# Side-chain mutations in an antibody Fv against a streptococcal HIRAN domain protein

An arginine on a helix of the target, a HIRAN domain-containing protein from Streptococcus, lay where both chains of the starting antibody met it. Other basic residues and several tyrosines made up much of the surrounding site.

Target sequence: MKEIYKTFTSVAGTEHRKKNAEKVYDLVSSNTTDMHTDKVRFELEPENKYDKYAIEIYIYDIFVGYVPRRGLRKLRSMLHSEKYICKLTADIDFFEDEPNFIVHFTFYEKQ

Starting Fv: VH: EVQLVESGGGLVQPGRSLRLSCTASGFDFEGYEMSWVRQAPGKGLEWVAEIDNEFAEYHTEYAESVKGRFTISRDDSKSIVYLQMNSLRTEDTALYYCTRMGQGVTKKGFTFAEFMDVWGKGTTVTVSS VL: DIQMTQSPSSVSASVGDRVTITCRASQSIDDFLNWYQQKPGKAPKLLIYAADNLESGVPSRFSGSGSGTDFTLTISSLQPEDFASYFCQQLLDEPFTFGGGTKVEME

Co-folded model of the target and the binder:
Amino acid sequence: MKEIYKTFTSVAGTEHRKKNAEKVYDLVSSNTTDMHTDKVRFELEPENKYDKYAIEIYIYDIFVGYVPRRGLRKLRSMLHSEKYICKLTADIDFFEDEPNFIVHFTFYEKQ
Amino acid sequence: EVQLVESGGGLVQPGRSLRLSCTASGFDFEGYEMSWVRQAPGKGLEWVAEIDNEFAEYHTEYAESVKGRFTISRDDSKSIVYLQMNSLRTEDTALYYCTRMGQGVTKKGFTFAEFMDVWGKGTTVTVSS
Amino acid sequence: DIQMTQSPSSVSASVGDRVTITCRASQSIDDFLNWYQQKPGKAPKLLIYAADNLESGVPSRFSGSGSGTDFTLTISSLQPEDFASYFCQQLLDEPFTFGGGTKVEME
């Protein structure tokens, strides 16, 4: 498959799931040496009152937050499209004493 | 039904202030991003400002021509969007529209798009000596 | 900022004519391009979103095409009610700039 687009973002709203963020940190630190994982998936949230195109991010099947709305319209549109396959990975670091999940998206055209 | 009604326009001198209001009805206002768009007499459309919903933490953006002078805000309990316009200039003379940012699907189904799907009739601001 | 260049600025046409309006973006905006119609004394009305998607209730004589930087609005057979101004708008990134407009007027 030909890679056609890649981008990244920090996950939004992790401060509202602090226990989940801690669990993910522990799992990644226990299973890796570089704080990097490919155990990342997204889910669409069509029932979201505020954004029916909201995109949930899960790491180790634990909900950690959302793809941000601002400045990422191309990414959000491509994640809703059936034309593409997207592979996700995540790096975990800290910003201002809070866990920060940086998710990388790599898109391939299906045909 | 779904309506946006602007008010607060008028004739003011340069350097003065006005506050525009946009009252929304017929839809779940708190879920939508809202914007102001203006049109000078005989001219085209100019995007002025936007304010997002609570999910986006009420994020605001402004056109460069109004940055620092105009402030957009909203009151979800009253379903009102405001535009505070300070240090008005003659080039701010325009019809000011309130707009709603809609979301929809494309012909291919599951792909989203954004668009200004509801417009008010506008309120006129004239800045003149 | 993404600049939108719309042409022509005006066109004189007769009922039944095919009318083509173009819009060019200063950088790629993929398909994040909308078209609006504005009749004198009225607010703009959404016609087409995401380059080629007709809004509900818009007649099928209106069509849009393009991707990237070059976009076209076509009216296949002009009707009396289509004499109006038309604006494109990019929705990729703020500021959500409009084209300068095209006035379609009776010949």
């Amino acid at each position: 498959m030909k890679e056609i687009y890649k981008t990244f973002t920090s996950v939004a709203g992790t401060e509202h799931r602090k226990k989940n963020a801690e669990k993910v940190y522990d799992l990644v630190s226990s299973n890796t040496t570089d704080m990097h994982t490919d155990k990342v998936r997204f889910e669409l949230e069509p029932e979201n009152k505020y954004d029916k195109y909201a995109i949930e991010i899960y790491i180790y099947d634990i909900f950690v937050g959302y793809v941000p709305r601002r400045g990422l319209r191309k990414l959000r549109s491509m994640l809703h499209s059936e034309k593409y396959i997207c592979k996700l990975t995540a790096d975990i670091d800290f910003f201002e004493d809070e866990p920060n999940f940086i998710v990388h998206f790599t898109f391939y055209e299906k045909q | 039904e779904v309506q946006l009604v602007e008010s607060g326009g008028g004739l003011v001198q340069p350097g003065r202030s006005l506050r525009l209001s946009c009252t929304a009805s017929g839809f779940d206002f708190e879920g939508y991003e809202m914007s102001w768009v203006r049109q000078a007499p005989g001219k085209g459309l100019e995007w002025v400002a936007e304010i997002d919903n609570e999910f986006a933490e009420y994020h605001t953006e402004y056109a460069e021509s109004v940055k620092g002078r105009f402030t957009i805000s909203r009151d979800d309990s009253k379903s009102i969007v405001y535009l505070q316009m300070n240090s008005l200039r003659t080039e701010d003379t325009a019809l000011y529209y309130c707009t709603r940012m809609g979301q929809g699907v494309t012909k291919k189904g599951f792909t989203f798009a954004e668009f200004m799907d509801v417009w008010g009739k506008g309120t006129t601001v004239t800045v003149s000596s | 900022d993404i600049q939108m260049t719309q042409s022509p600025s005006s066109v004189s046409a007769s009922v039944g004519d095919r009318v083509t309006i173009t819009c060019r973006a200063s950088q790629s905006i993929d398909d994040f391009l909308n078209w609006y119609q504005q009749k004198p004394g009225k607010a703009p009305k959404l016609l087409i979103y995401a380059a080629d998607n007709l809004e509900s209730g818009v007649p099928s004589r209106f069509s849009g095409s393009g991707s990237g930087t070059d976009f076209t609005l076509t009216i296949s057979s002009l009707q009396p009610e289509d004499f109006a101004s038309y604006f494109c708008q990019q929705l990729l990134d703020e500021p959500f700039t409009f084209g300068g407009g095209t006035k379609v007027e009776m010949e």

Every structure and binding verdict here came from computation, not from experiment. Numbering is sequential along each chain, with antibody residues marked VH or VL and unmarked residues belonging to the target. Each mutant was made from, and compared with, the best design so far, called the reference.

## VL E94N

Predicted affinity decreased with VL E94N. In the starting design, this CDR-L3 glutamate formed salt bridges with the target's Arg70 and Arg73. Asparagine is shorter and neutral, so lost charge pairing was a plausible cause, although the mutant could not be placed reliably on the target.

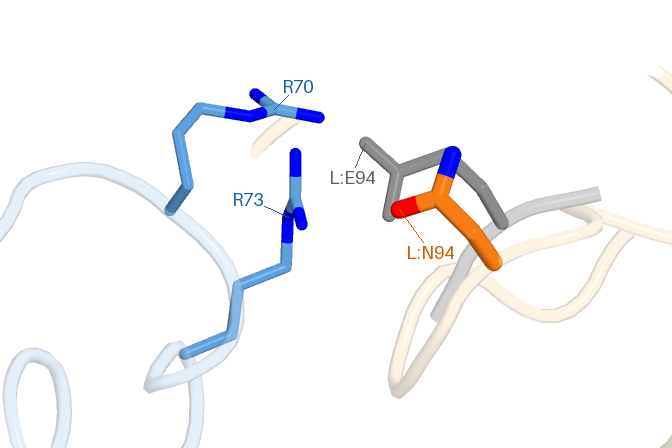
VL E94N beside Arg70 and Arg73, with the old side chain in gray, the new one in orange and target residues in blue. Here and below, any dashes link polar atoms that lie close in one sampled model; only those that persist from model to model count as bonds in the text.

## VL D30K

The charge reversal VL D30K was inferior by the score. The CDR-L1 aspartate had rested against Lys74 and formed a salt bridge with it. A lysine might repel that partner, but the mutant's pose was too uncertain to confirm this.

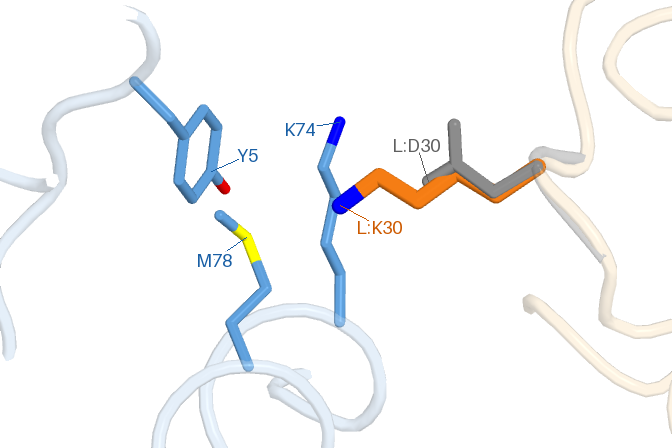
VL D30K laid onto the earlier design's pose, with target Tyr5, Lys74 and Met78.

## VH E57Y

With VH E57Y, in CDR-H2, the modelled interaction got weaker. The glutamate had sat near the like-charged Glu15, so removing its charge might have been expected to help. No dependable pose emerged, and the contacts left the result unexplained.

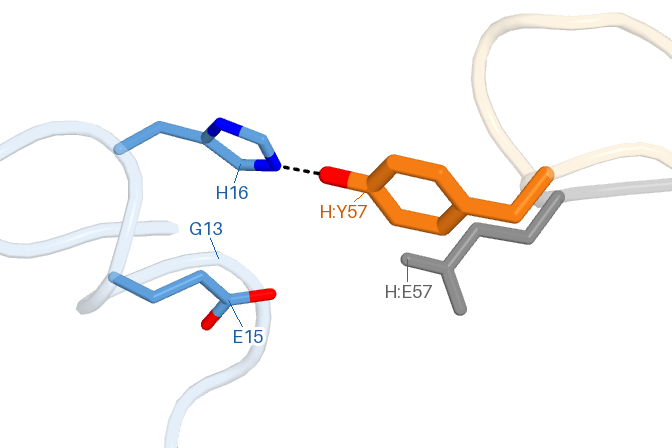
VH E57Y with target Gly13, Glu15 and His16.

## VH G31I

VH G31I increased predicted affinity and became the reference. Glycine in this CDR-H1 position had only grazed Lys49 and Tyr50, whereas isoleucine packed against both, probably offering a nonpolar surface to the lysine's carbon chain and the tyrosine's ring.

Elsewhere, VH Glu33 gained a salt bridge with Arg70, while VH Glu30 stopped packing against Lys49 and VH Phe55 drew away from Ala54 and Arg69.

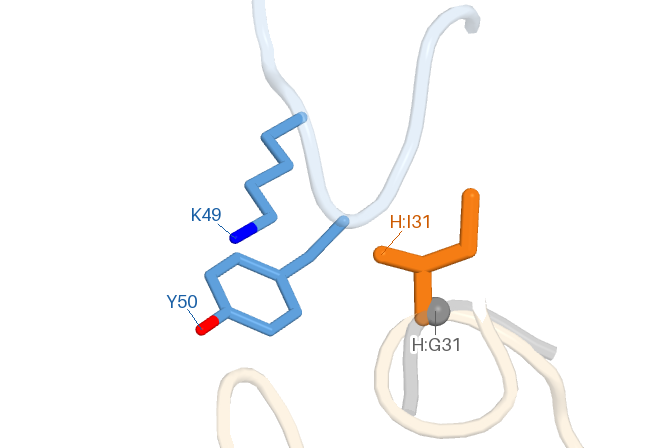
VH G31I with target Lys49 and Tyr50.

## VH F112D

Predicted binding was far weaker after VH F112D. The CDR-H3 phenylalanine had lain against Tyr53, Arg76 and Ser77, with its backbone hydrogen-bonded to Ser77. A small, charged aspartate probably could not replace that broad aromatic surface, though the model gave no trustworthy placement for the mutant.

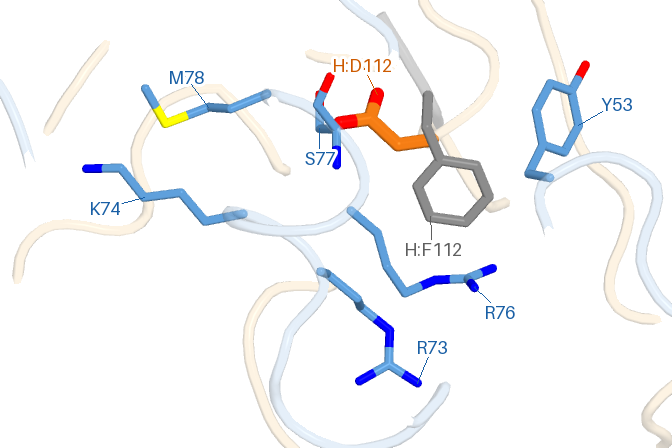
VH F112D laid onto the earlier design's pose, with target residues including Tyr53, Arg76 and Ser77.

## VH F55A

VH F55A made the Fv less likely to bind, by the model. The CDR-H2 phenylalanine had spanned Tyr50, Asp51 and Tyr66, but alanine reached only Tyr50. VH Phe112 also lost its packing against Arg76. The position appeared to need a side chain large enough to bridge the target's loop and the neighboring strand.

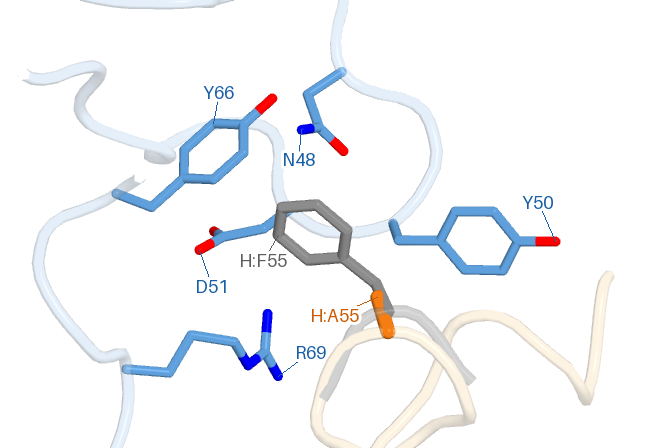
VH F55A with target residues including Tyr50, Asp51 and Tyr66.

## VH A56Y

VH A56Y was far superior by the score and joined VH G31I in the reference. The CDR-H2 alanine had scarcely reached Arg69. Tyrosine packed against Asp51 and Arg69 and hydrogen-bonded to Asp51, suggesting that a ring tipped with a hydroxyl suited this charged patch.

VH Glu114 also gained a salt bridge with Arg69, while packing was lost between VH Phe55 and Asp51 and between VL Phe32 and Ser77.

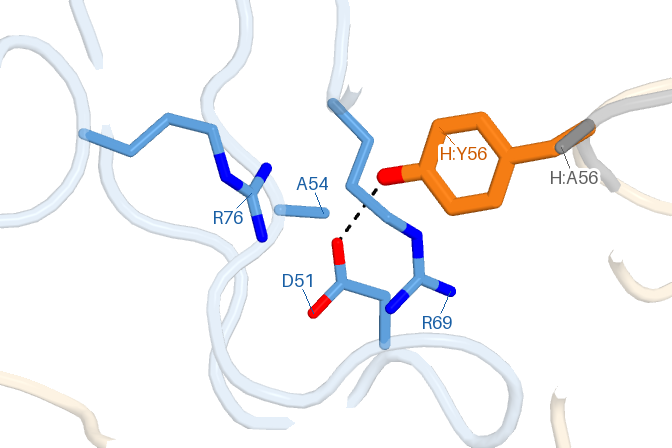
VH A56Y with target Asp51, Ala54, Arg69 and Arg76.

## VH Q103D

Predicted affinity decreased sharply with VH Q103D. The CDR-H3 glutamine had hydrogen-bonded to Asp51 and leaned on Tyr53. The mutant adopted a different pose, in which aspartate hydrogen-bonded to the backbone of Leu72. Repulsion from Asp51 may have disfavored the original arrangement, since even a largely basic site can be locally acidic.

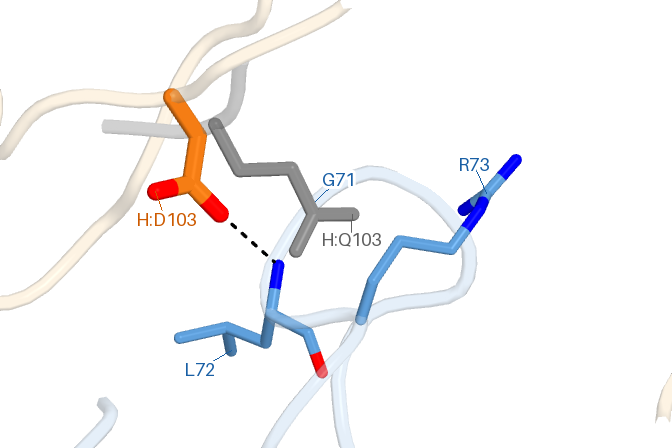
VH Q103D, with the old binder laid onto the new pose, beside target Gly71, Leu72 and Arg73.

## VH F112D in the VH Tyr56 background

Repeated on the updated reference, VH F112D weakened the modelled interaction. Phenylalanine had packed against Tyr53, Arg76 and Ser77. Aspartate kept contact with Tyr53 and Ser77 and exchanged the Arg76 packing for a salt bridge. That pairing apparently did not repay the loss of the ring, perhaps because charged groups must shed water to meet.

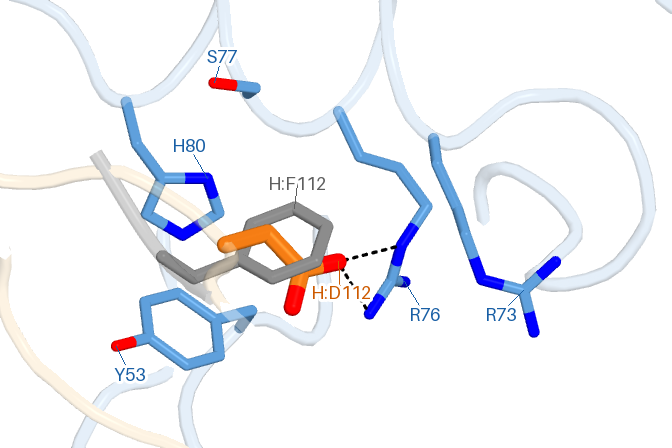
VH F112D with target residues including Tyr53, Arg76 and Ser77.

## VL L92D

The VL L92D mutant was inferior by the score. With leucine, this CDR-L3 position had made a hydrogen bond to Arg73 through its backbone, whereas aspartate only brushed the arginine. The added acid formed no salt bridge, and the missing backbone bond may have contributed to the decline.

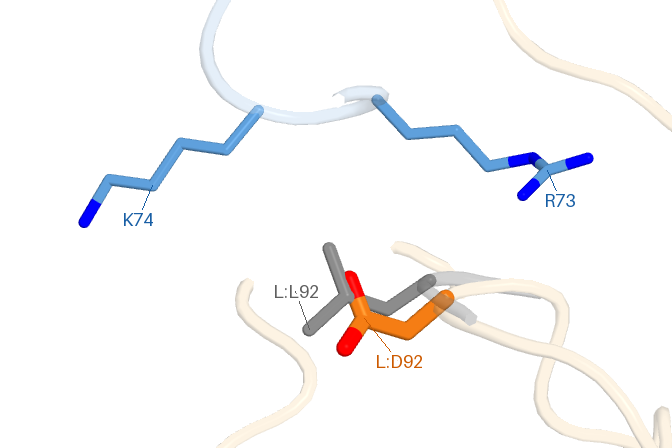
VL L92D with target Arg73 and Lys74.

## VH Q103Y

The modelled interaction got stronger with VH Q103Y, which was carried forward. Tyrosine preserved the packing against Tyr53 and hydrogen-bonded to Arg69 in place of Asp51. An aromatic neighbor plausibly suited Tyr53 while retaining a polar tip.

Changes further along CDR-H3 may also have helped: VH Phe110 met Glu82, VH Thr111 hydrogen-bonded to the Ser77 backbone, and VH Phe112 traded Ser77 for His80. VH Glu114 lost its salt bridge with Arg69.

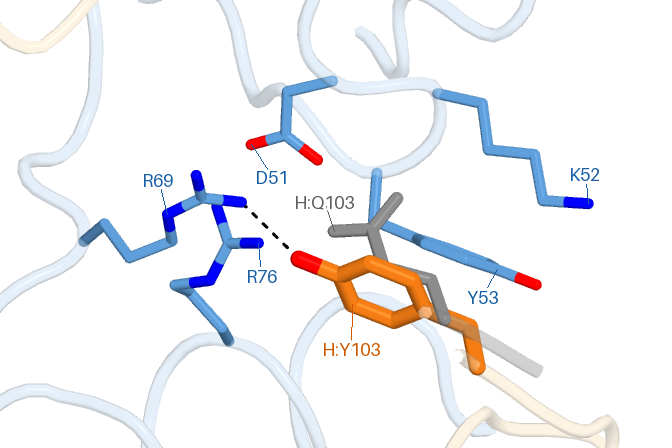
VH Q103Y with target residues including Asp51, Tyr53 and Arg69.

## VH I31Q

After VH I31Q, predicted binding was weaker. Glutamine retained isoleucine's contact with Lys49 but not with Tyr50, and the salt bridge from VH Glu30 to Lys49 disappeared. Together with the earlier glycine, this suggested that nonpolar packing against Tyr50 mattered here.

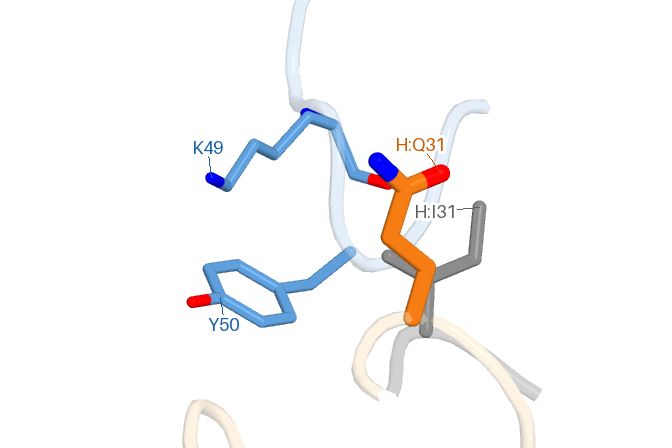
VH I31Q with target Lys49 and Tyr50.

## VL L92W

By the model, the VL L92W mutant was less likely to bind. Leucine made only glancing contact with Arg73 and Lys74 in this reference. Tryptophan packed against Lys74, while VL Asp30 ceased to do so.

New contacts linked VH Glu33 to Arg73, VH Tyr56 to Arg76 and VH Phe112 to Ser77. The bulky ring may have crowded VL Asp30, but given these gains, the contacts did not clearly explain the outcome.

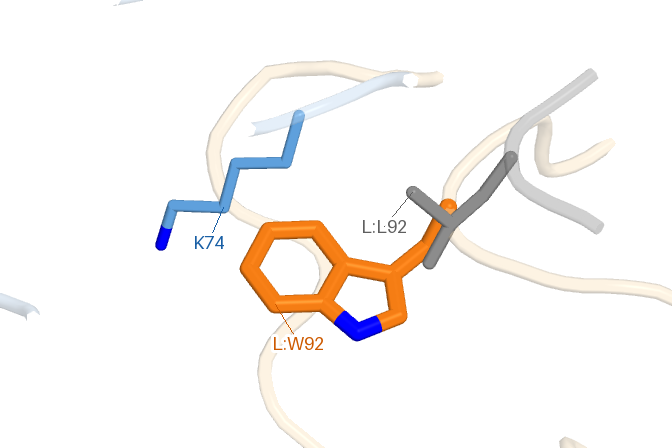
VL L92W with target Lys74.

## VH E54Y

VH E54Y left predicted affinity about the same and was not kept. Tyrosine settled against Tyr50, which the CDR-H2 glutamate had hardly met. VH Tyr56 gained a hydrogen bond to Arg76, and VH Thr111 lost its packing against His80. These changes may have offset one another.

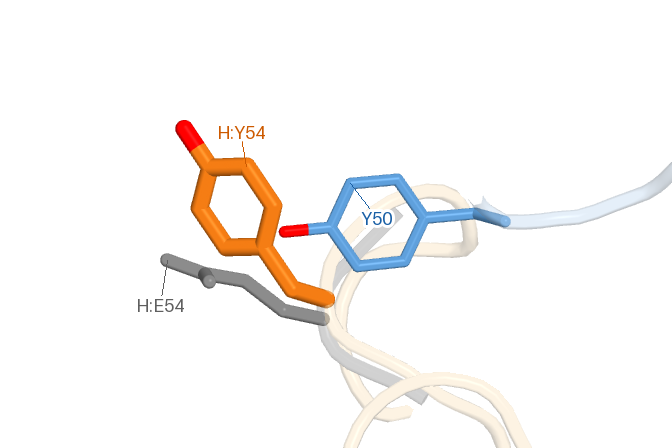
VH E54Y with target Tyr50.

## VH Y103L

Predicted affinity decreased with VH Y103L. Leucine still packed against Tyr53 but could not supply tyrosine's hydrogen bond to Arg69. Ser77 also lost its backbone hydrogen bond from VH Thr111 and its packing with VL Phe32. Nonpolar bulk alone seemed unable to match a hydroxyl-bearing ring.

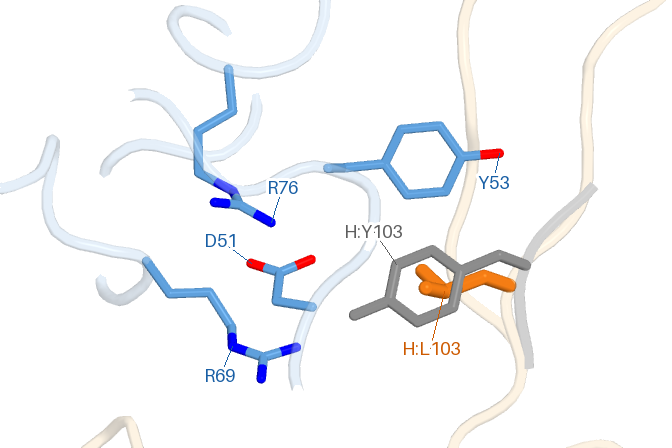
VH Y103L with target Asp51, Tyr53, Arg69 and Arg76.

## VH H59Y

VH H59Y was roughly equivalent by the score, so the reference stayed. The CDR-H2 histidine had rested against Arg70, and tyrosine kept that contact while adding a hydrogen bond to it. Such a bond may yield little if it merely replaces one with water.

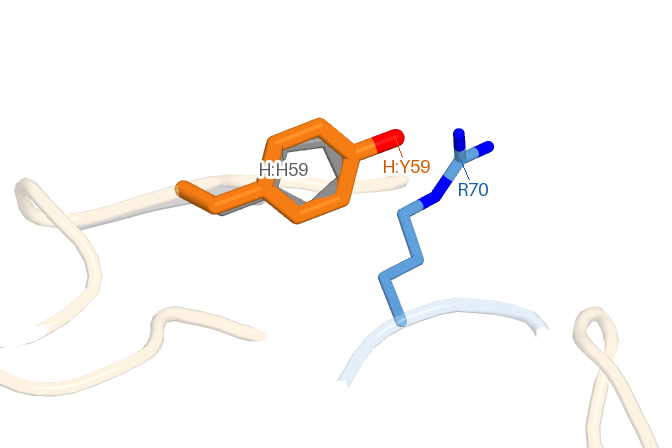
VH H59Y with target Arg70.

## The resulting Fv

The best design carried VH G31I, A56Y and Q103Y. Its predicted binding was far stronger than that of the start, and its interface was modelled with confidence.

Final Fv: VH: EVQLVESGGGLVQPGRSLRLSCTASGFDFEIYEMSWVRQAPGKGLEWVAEIDNEFYEYHTEYAESVKGRFTISRDDSKSIVYLQMNSLRTEDTALYYCTRMGYGVTKKGFTFAEFMDVWGKGTTVTVSS VL: DIQMTQSPSSVSASVGDRVTITCRASQSIDDFLNWYQQKPGKAPKLLIYAADNLESGVPSRFSGSGSGTDFTLTISSLQPEDFASYFCQQLLDEPFTFGGGTKVEME

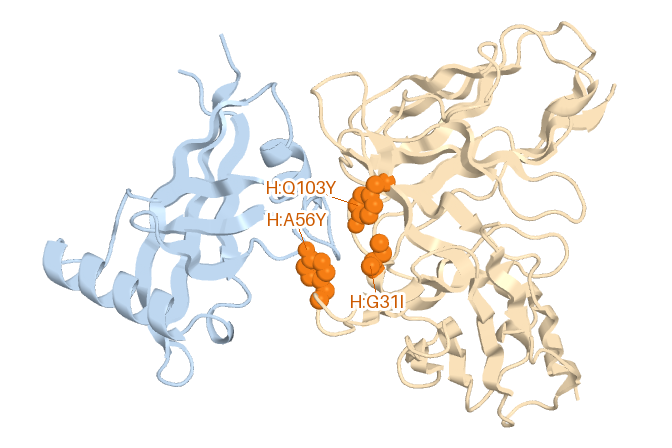
The whole final complex, with the target in pale blue, the binder in pale orange and side chains that differ from the start as orange spheres.

## What this target wants from a binder

The predictions favored large side chains against the target's loop from Lys49 to Tyr53: a nonpolar isoleucine at VH 31 and aromatic rings at VH 55 and VH 112. At VH 56 and VH 103 they favored tyrosine, which combined packing with hydrogen bonds to Asp51 and Arg69, respectively.

Along the basic helix, they favored keeping VL Asp30 opposite Lys74 and VL Glu94 opposite Arg73. VH Glu114, VL Phe32 and VL Phe96 also engaged Arg73, although none was varied.

The predictions argued against removing those VL acids, shrinking the aromatic side chains, or placing aspartate at VH 103, VH 112 or VL 92, however basic the site looked. Extra bulk was no general remedy either: tryptophan at VL 92 and tyrosine at VH 57 weakened predicted binding, and tyrosine at VH 54 or VH 59 left it essentially unchanged.